# Side-chain changes in a minibinder against a DUF1257 domain-containing protein

The target was a DUF1257 domain-containing protein, with the sequence: MTEPKFDLPPKAPPEVVAERDALADEVCRELARTGLPVHRGDLDDSAEKRPGARVHVTPFVDGGVYVNWTTNAELRDTALDLFAQGIDYADPPPVLRHYNSVLQHMRAALSEILASAGFEVTEPDRHGHGSMIQVKGFRP

The starting minibinder had the sequence: SIIKFIKRIIKLIAKFEKLVKEIMKKDGGDKESLISEIYREIVIKIDELLEKFIEEEDDDDAQYIDIVFNLVILFIEKKYSKLKKKAKKKQ

Predicted structure:
């Protein structure tokens, strides 16, 4: 703990992290049952390259189980290249609008699918735009 | 404004990049695990900043913040993926 110094929150107790791991596994199981590609992003170094739902656990006291959607690399790399060139935030190019729309709609779909399966899901902002889905529990 | 939001994100990213660089200087340990933890936490912190910015702004600037957030996350993901691979090779 002495060095390097981290500005991260304290870690949650191991039993809390284990509960999050079990919940994340349940999320993965349900999403796979619906036919969606899904991966534990915190356990697989290649997960950022695979399209589909990405489920991950953070181990901090303010952490939890989170789900987001990953597009195919072609769309991601195109969006990143345009972003690196500079964009007009008031009038972004159509491909960036498309990239954002895919993420927005897939996050909404994931939230509804998990809620219908009995998961307690929370979207921290008032609209879910750009927010990660947090899964708080499972009551089938 | 969106510029103020972007400046706060860049500052946060620079802070965590410094932490990752210090971790990479050490021999042994759980570098991959620590880098993965830092990546996940910075994503959450950026999402929290986005939520606060959207809540505090009622103008047209907020409608494009989602695009900026998603692009920033993508940029961070690629950067930290490279660092995780570098840490793994040094094991």
């Amino acid at each position: 703990m002495t060095e390097p110094k981290f500005d991260l929150p304290p870690k949650a107790p191991p039993e809390v992290v284990a509960e999050r791991d079990a919940l994340a596994d349940e999320v993965c199981r349900e999403l796979a049952r619906t036919g969606l590609p899904v991966h534990r992003g915190d356990l697989d170094d290649s997960a950022e390259k695979r399209p589909g739902a990405r489920v991950h656990v953070t181990p901090f006291v303010d952490g939890g189980v989170y789900v987001n959607w990953t597009t195919n690399a072609e769309l991601r790399d195109t969006a990143l290249d345009l972003f690196a060139q500079g964009i007009d935030y008031a009038d972004p190019p159509p491909v960036l609008r498309h990239y954002n729309s895919v993420l927005q709609h897939m996050r909404a779909a994931l939230s509804e699918i998990l809620a219908s399966a009995g998961f307690e899901v929370t979207e921290p902002d008032r609209h879910g735009h750009g927010s990660m889905i947090q899964v708080k529990g499972f009551r089938p | 404004s969106i510029i103020k939001f972007i400046k706060r994100i860049i500052k946060l990213i620079a802070k965590f990049e410094k932490l990752v660089k210090e971790i990479m200087k050490k021999d042994g340990g759980d570098k991959e695990s620590l880098i993965s933890e830092i990546y996940r936490e910075i994503v959450i912190k950026i999402d929290e900043l986005l939520e606060k910015f959207i809540e505090e702004e009622d103008d047209d600037d907020a409608q494009y913040i989602d695009i900026v957030f998603n692009l920033v996350i993508l940029f961070i993901e690629k950067k930290y993926s490279k660092l995780k691979k570098k840490a793994k090779k040094k094991q």

All structures and binding outcomes described here are computational predictions, and none was measured.

## Step 1: F16V, E22W and L74Q

Making F16V, E22W and L74Q in the starting binder was predicted to be harmful, and the changes were dropped. Binder L74, on helix 3, had rested against target R76 and L80. On helix 1, E22 had touched target P4, while F16 had no stable partner. The variant could not be placed reliably on the target. A polar glutamine may suit the L80 surface less well than leucine, but any of the changes could have been responsible.

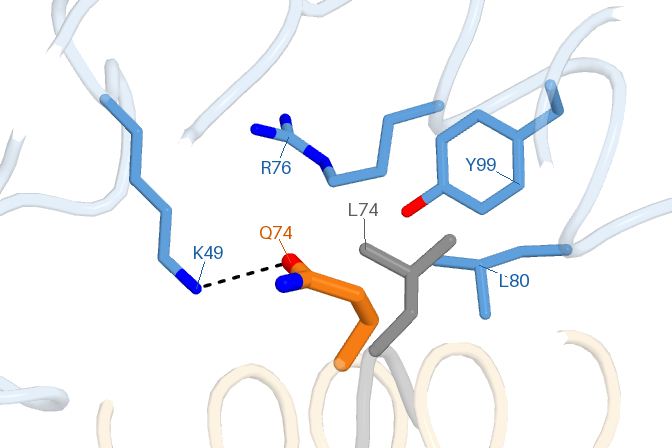
Binder L74Q, with the old side chain in gray, the new one in orange, and target K49, R76, L80 and Y99 in blue. The close-ups each come from a single predicted structure, whose polar contacts are dashed; the text goes by what most predictions agree on, which may be fewer bonds.

## Step 2: I44E, F75E and K78Y

The combination of I44E, F75E and K78Y was also predicted to be harmful and was discarded. Binder I44, on helix 2, had packed against target T58 and Y66, while F75 and K78, on helix 3, had met target L80. No dependable complex emerged. Putting carboxylates where nonpolar side chains had packed was a plausible cost, since charged groups give up their water reluctantly.

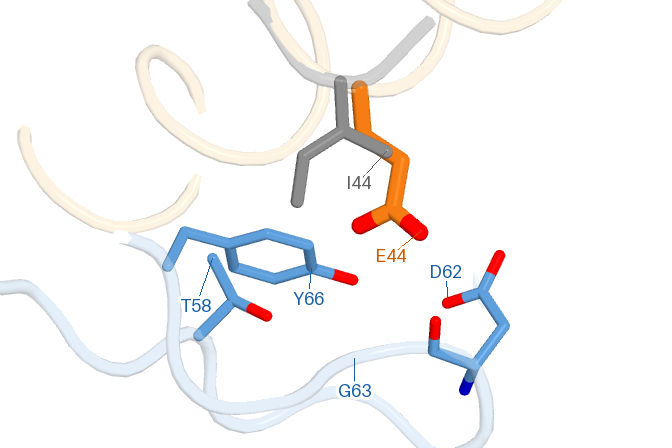
Binder I44E, with the variant overlaid on the earlier design's pose, beside target T58, D62, G63 and Y66.

## Step 3: D58E and F75M

D58E with F75M was predicted to be harmless but brought no gain, so the starting design stayed. Binder D58 lay in a loop without a steady target contact, and methionine preserved the nonpolar character of F75, which had lain against target L80. Both changes were chemically mild, although the variant's placement was too uncertain to show whether that contact survived.

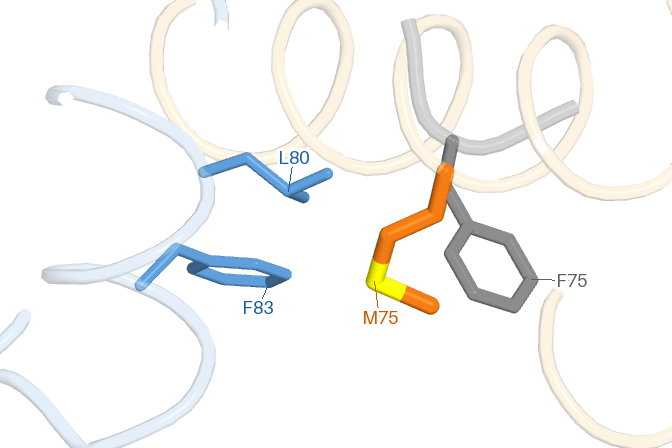
Binder F75M beside target L80 and F83.

## Step 4: E77M and K88L

The prediction for E77M with K88L was harmful, and neither was kept. Both residues had formed salt bridges from helix 3, binder E77 with target R54 and binder K88 with target D45. Methionine and leucine cannot pair with charges in this way, which may explain the result, though the new contacts could not be established.

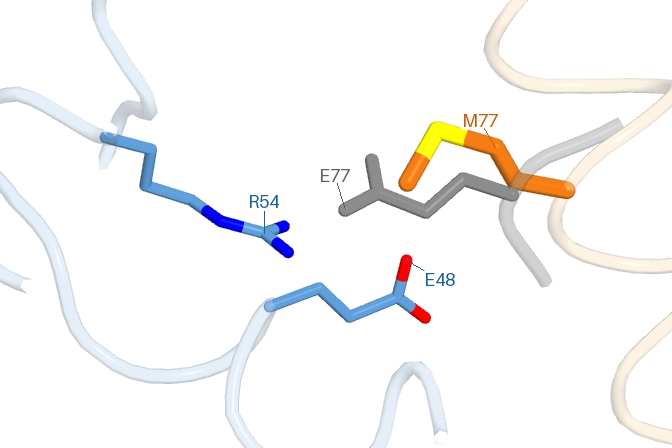
Binder E77M near target E48 and R54.

## Step 5: E37M

On its own, E37M was predicted to be harmless, and it was not adopted. Binder E37, on helix 2, had formed a salt bridge with target K11 and packed against target P59 and F60. Methionine kept the packing without the bridge, and binder E41 lost touch with target L8. The charge at position 37 therefore appeared dispensable.

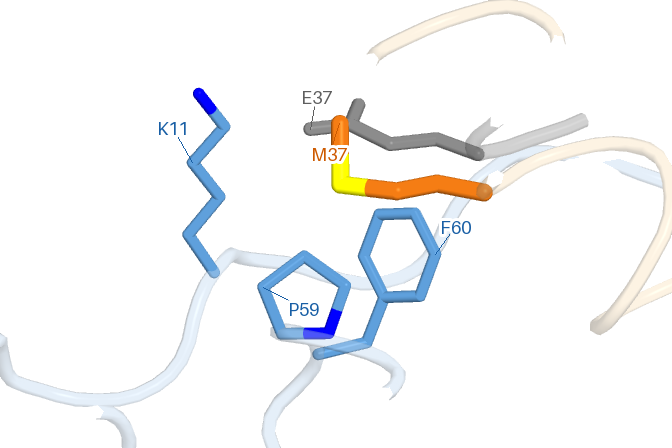
Binder E37M with target K11, P59 and F60.

## Step 6: E22A

E22A was predicted to be neutral, leaving the starting design in place. Shortening this helix 1 side chain removed its contact with target P4 and created no other, which suggested that the contact contributed little.

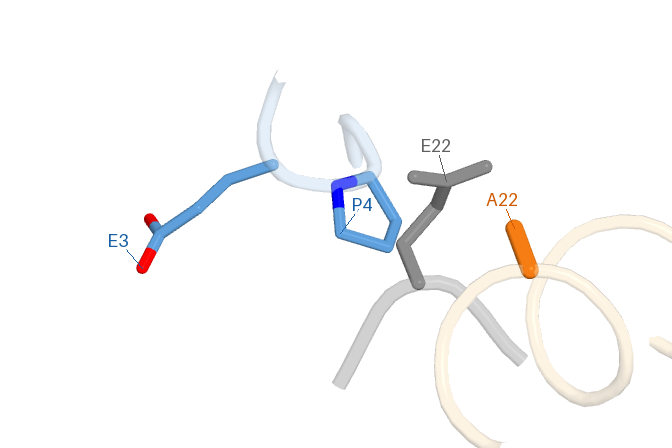
Binder E22A beside target E3 and P4.

## Step 7: K85R

The change K85R was likewise predicted to be harmless and was not retained. Binder K85, late in helix 3, had sat close to the similarly charged target K49. Arginine keeps the positive charge and would presumably leave any repulsion intact, but the model gave no trustworthy arrangement to confirm this.

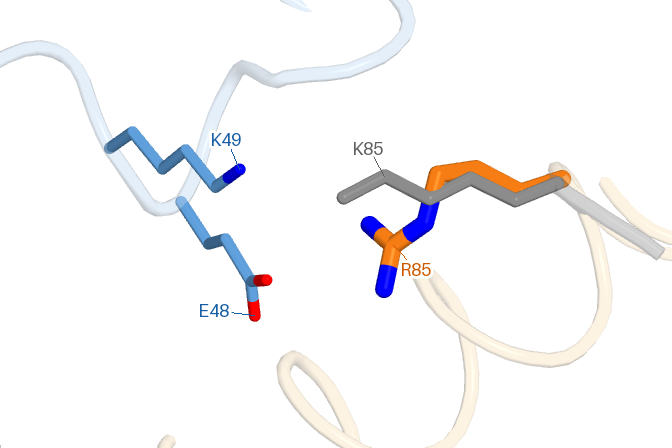
Binder K85R near target E48 and K49.

## Step 8: S36Y and I44F

Together, S36Y and I44F were predicted to be helpful, and this helix 2 variant became the best design so far. Binder S36 had lacked a steady partner, and the tyrosine only grazed target H56 and V57. F44 lost the isoleucine's packing against target T58 and Y66. Elsewhere, binder V43 left target M132, and binder E41 no longer lay near the like charge of target D62. Reduced repulsion may have contributed, but the contacts did not clearly explain the gain.

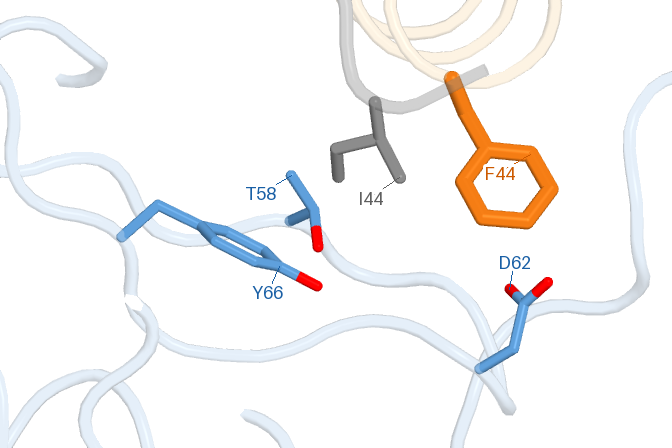
Binder I44F with target T58, D62 and Y66.

## Step 9: K52S, N70L and E77L

K52S, N70L and E77L were predicted to be strongly harmful as a group and were rejected. Binder N70, on helix 3, had hydrogen-bonded to target N100 and R107 and packed against target L103. Binder E77 by now formed a salt bridge with target K49, whereas binder K52 had no regular partner. Leucine can supply neither kind of polar interaction, but without a reliable complex the loss could not be traced to one position.

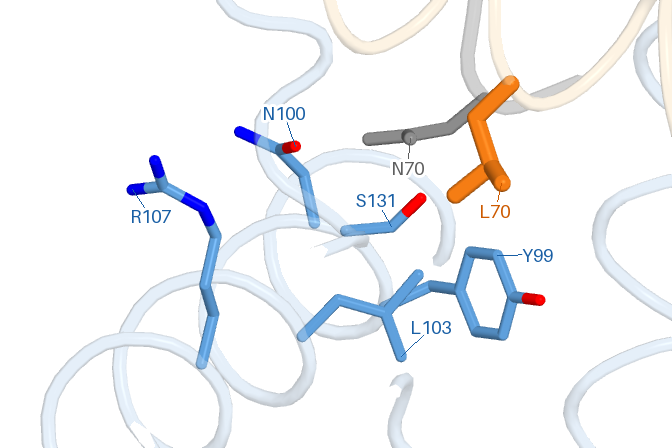
Binder N70L among target Y99, N100, L103, R107 and S131.

## Step 10: L19F, K45E and L71V

The set L19F, K45E and L71V was predicted to be harmless and was not carried forward. Binder F19 kept the leucine's contact with target F6, while E45 gave up the lysine's contact with that ring. On helix 3, binder L71 had nestled among target A79, F83, L96 and Y99, of which the shorter valine reached only F83.

Binder D66 gained a salt bridge to target R126 and binder I67 reached target L96, although binder E37 and R40 lost packing against target F60 and T58, respectively. These gains and losses may have roughly cancelled.

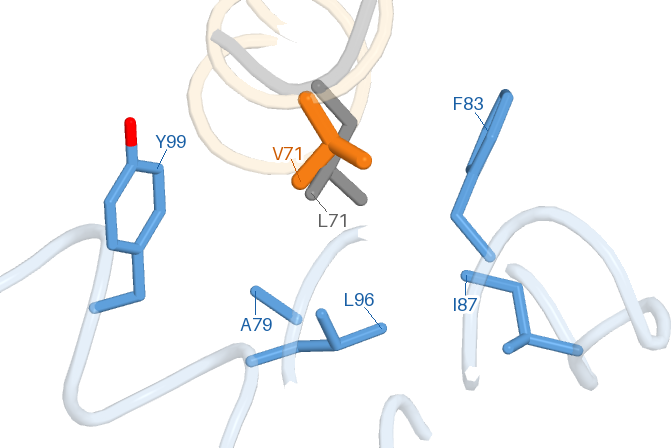
Binder L71V among target A79, F83, I87, L96 and Y99.

## Step 11: L12F, E51N and E77Y

Combining L12F, E51N and E77Y was predicted to be very harmful, and the variant was set aside. Binder L12 had made no lasting target contact, E51 on helix 2 had leaned on target H127, and E77 had paired with target K49. The new binding geometry was unresolved. As in steps 4 and 9, a poorer outcome accompanied removal of the E77 charge, suggesting a role for it, though none of these steps isolated it.

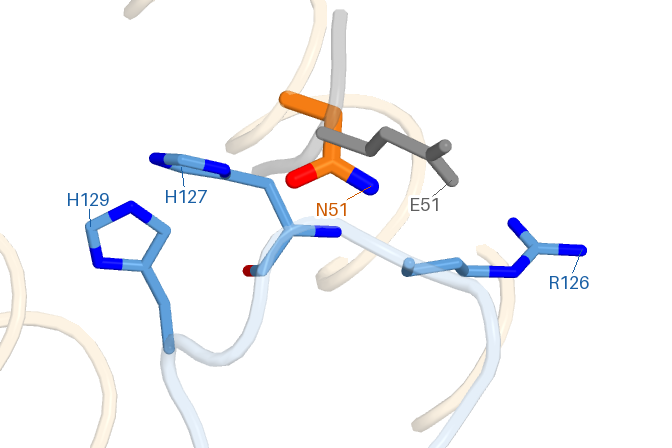
Binder E51N beside target R126, H127 and H129.

## Step 12: L71E

L71E alone was predicted to be strongly harmful, so leucine was retained. It had occupied the hydrophobic patch formed by target A79, F83, L96 and Y99, and the glutamate variant found no convincing position on the target. Because valine had been tolerated in step 10, the likely problem was burial of a charge among nonpolar side chains, more than loss of leucine's exact shape.

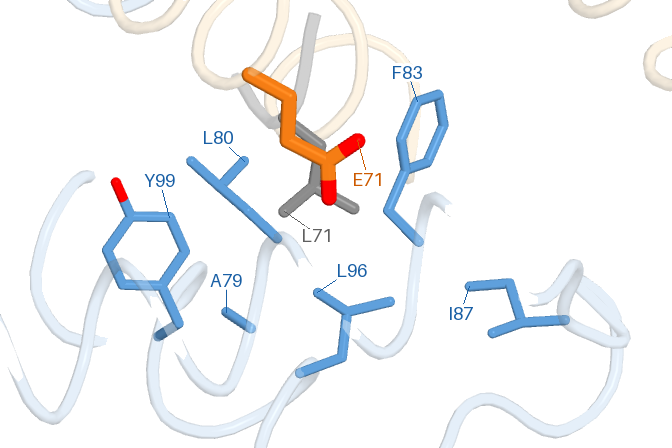
Binder L71E among target A79, L80, F83, I87, L96 and Y99.

## Step 13: K7L and N70D

K7L with N70D was predicted to be harmful and was not kept. Binder K7, on helix 1, had no consistent target contact, while N70 had hydrogen-bonded to target N100 and R107. Aspartate resembles asparagine in shape but adds a charge and lacks its hydrogen-bond donor. This might have disturbed the site, but the complex was uncertain and an effect of K7L could not be excluded.

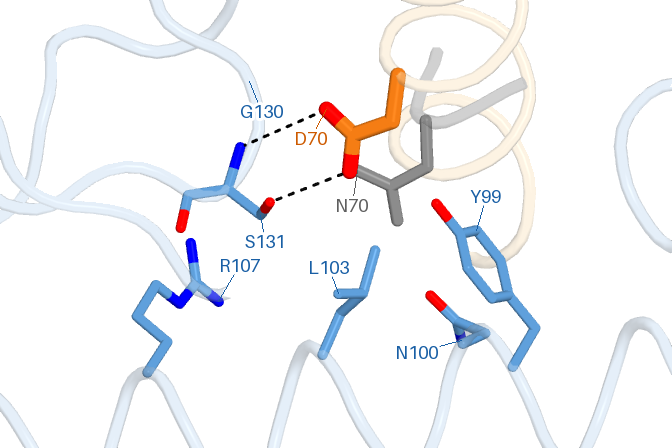
Binder N70D with target Y99, N100, L103, R107, G130 and S131.

## Step 14: R40M

The single change R40M was predicted to be strongly helpful and was carried forward. Binder R40, on helix 2, had packed against target H56 and T58 without forming a salt bridge. Methionine kept that packing and also reached target M132. Nearby, binder Y36 gained packing against target G41 and a hydrogen bond to target H56, and binder F44 met target Y66.

A flexible, uncharged side chain probably let this part of the helix settle against the target without burying an unpaired charge. The improvement came despite binder N70 losing its bond to target R107 and binder F75 leaving target L80.

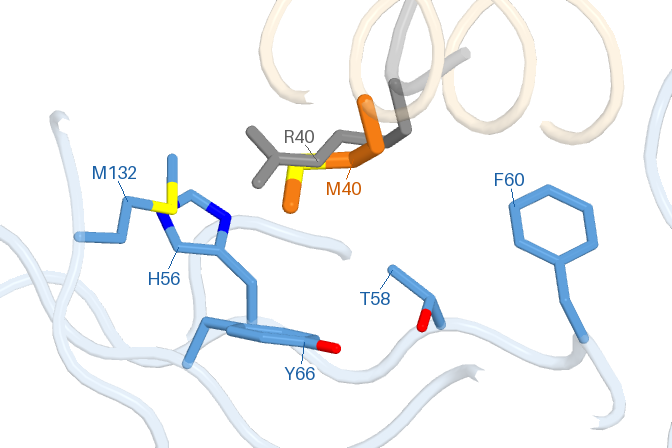
Binder R40M among target H56, T58, F60, Y66 and M132.

## Step 15: I38V, Y64E and D66S

I38V, Y64E and D66S were jointly predicted to be helpful, and all entered the best design so far. On helix 2, binder V38 kept target L8 but lost target F6. On helix 3, E64 retained only target Y89 from the tyrosine's contacts with Y89, A90 and P92. Binder S66 exchanged the aspartate's hydrogen bond to target H129 for bonds to target N100 and Q104.

Binder N70 also recovered its bond to target R107, and binder I73 met target S131. Better polar pairing may have outweighed the reduced packing, although no single change could be credited.

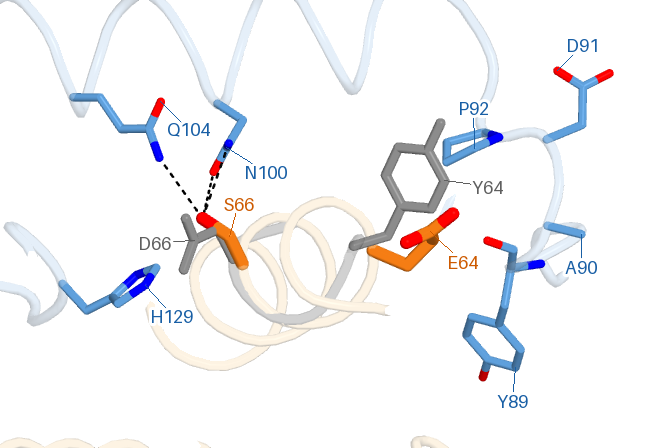
Binder Y64E and D66S with target Y89, A90, D91, P92, N100, Q104 and H129.

## Step 16: N70Y

N70Y was predicted to be harmless, with no advantage to justify keeping it. Tyrosine replaced the hydrogen bonds to target N100 and R107 with packing against target N100 and Q104, while still touching L103. Other contacts shifted too, with binder I54 reaching target H127 and binder I6 leaving target Y89. The asparagine's bonds thus seemed replaceable, perhaps because the ring covered more surface.

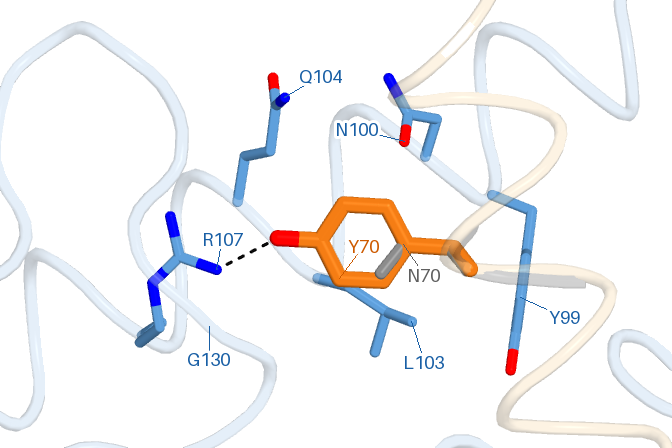
Binder N70Y among target Y99, N100, L103, Q104, R107 and G130.

## Step 17: V43R, D47E and N70D

The prediction for V43R, D47E and N70D was neutral, and the best design so far stood. On helix 2, binder R43 packed against target M132, which valine had only brushed. E47 touched target S131 but lost the aspartate's hydrogen bonds to it. Binder D70 hydrogen-bonded to target N100, formed a salt bridge with target R107 and packed against target Y99 and L103. Aspartate could therefore be accommodated here, and the contrast with step 13 may have reflected the accompanying changes or the different parent design.

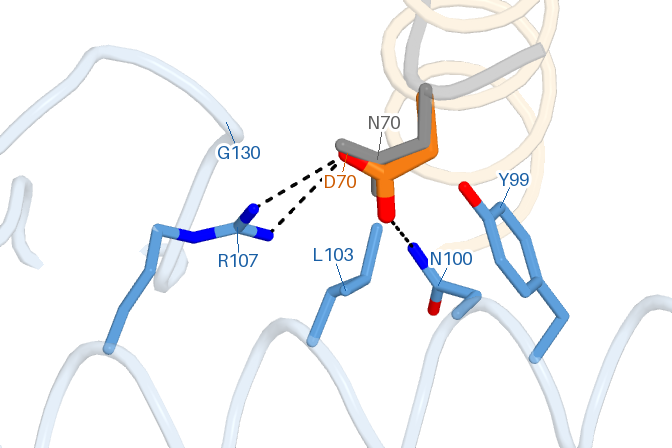
Binder N70D beside target Y99, N100, L103, R107 and G130.

## Step 18: K11R, E37Q and F44I

Introducing K11R, E37Q and F44I was predicted to be helpful, and the changes were kept. Binder position 11 had no steady target contact before or after. Binder Q37 gave up the salt bridge to target K11, kept target P59 and F60, and added target L8. The restored I44 held target Y66 but lacked the phenylalanine's contact with T58.

Binder V43 now packed against target M132, binder D47 bonded to the backbone of that methionine, and binder I54 reached target H127. Helix 2 may have fitted better overall, though the individual contributions were not separated.

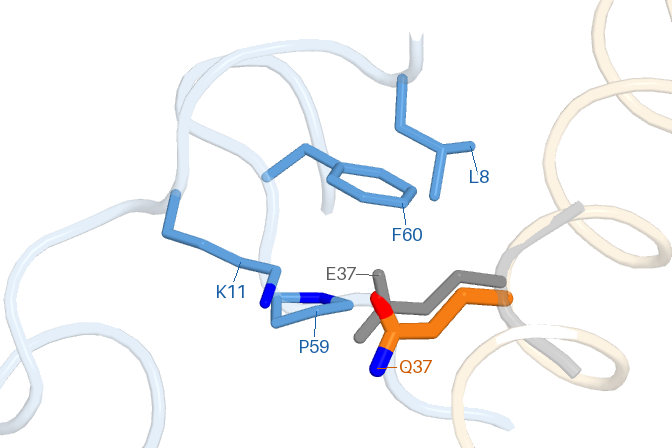
Binder E37Q with target L8, K11, P59 and F60.

## The final design

The design from step 18 was the best overall and was predicted to be a large improvement on the start. It carried K11R, S36Y, E37Q, I38V, R40M, Y64E and D66S, with position 44 back at isoleucine, and its interface was modelled with confidence.

Its sequence was: SIIKFIKRIIRLIAKFEKLVKEIMKKDGGDKESLIYQVYMEIVIKIDELLEKFIEEEDDDDAQEISIVFNLVILFIEKKYSKLKKKAKKKQ

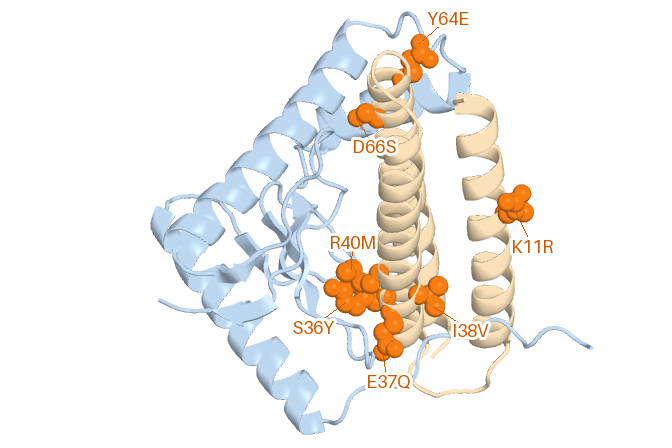
The whole final complex, with the target in pale blue, the binder in pale orange and the side chains that differ from the start as orange spheres.

## What the predictions favored

The clearest preferences were for nonpolar side chains at binder positions 40 and 71, each supported by an isolated change. Methionine at 40 lay against target H56, T58, Y66 and M132, and leucine at 71 against target A79, F83 and L96. Weaker evidence from combined changes favored tyrosine at 36 beside target G41 and H56, isoleucine or phenylalanine at 44 against target Y66, and leucine at 74 against target L80.

Around this packing, the favored designs placed polar side chains opposite suitable partners: binder D47 at target S131 and the M132 backbone, S66 at target N100, and E77 at target K49. Asparagine at binder position 70 matched target N100 and R107, although tyrosine did about as well and aspartate was tolerated in one setting. Binder position 37 packed against target P59 and F60 without needing a charge.

The predictions argued most directly against glutamate at binder position 71 and arginine at 40. With less certainty, they also disfavored acidic residues at 44 and 75, glutamine at 74, leucine at 70, and any of the tested uncharged replacements for E77.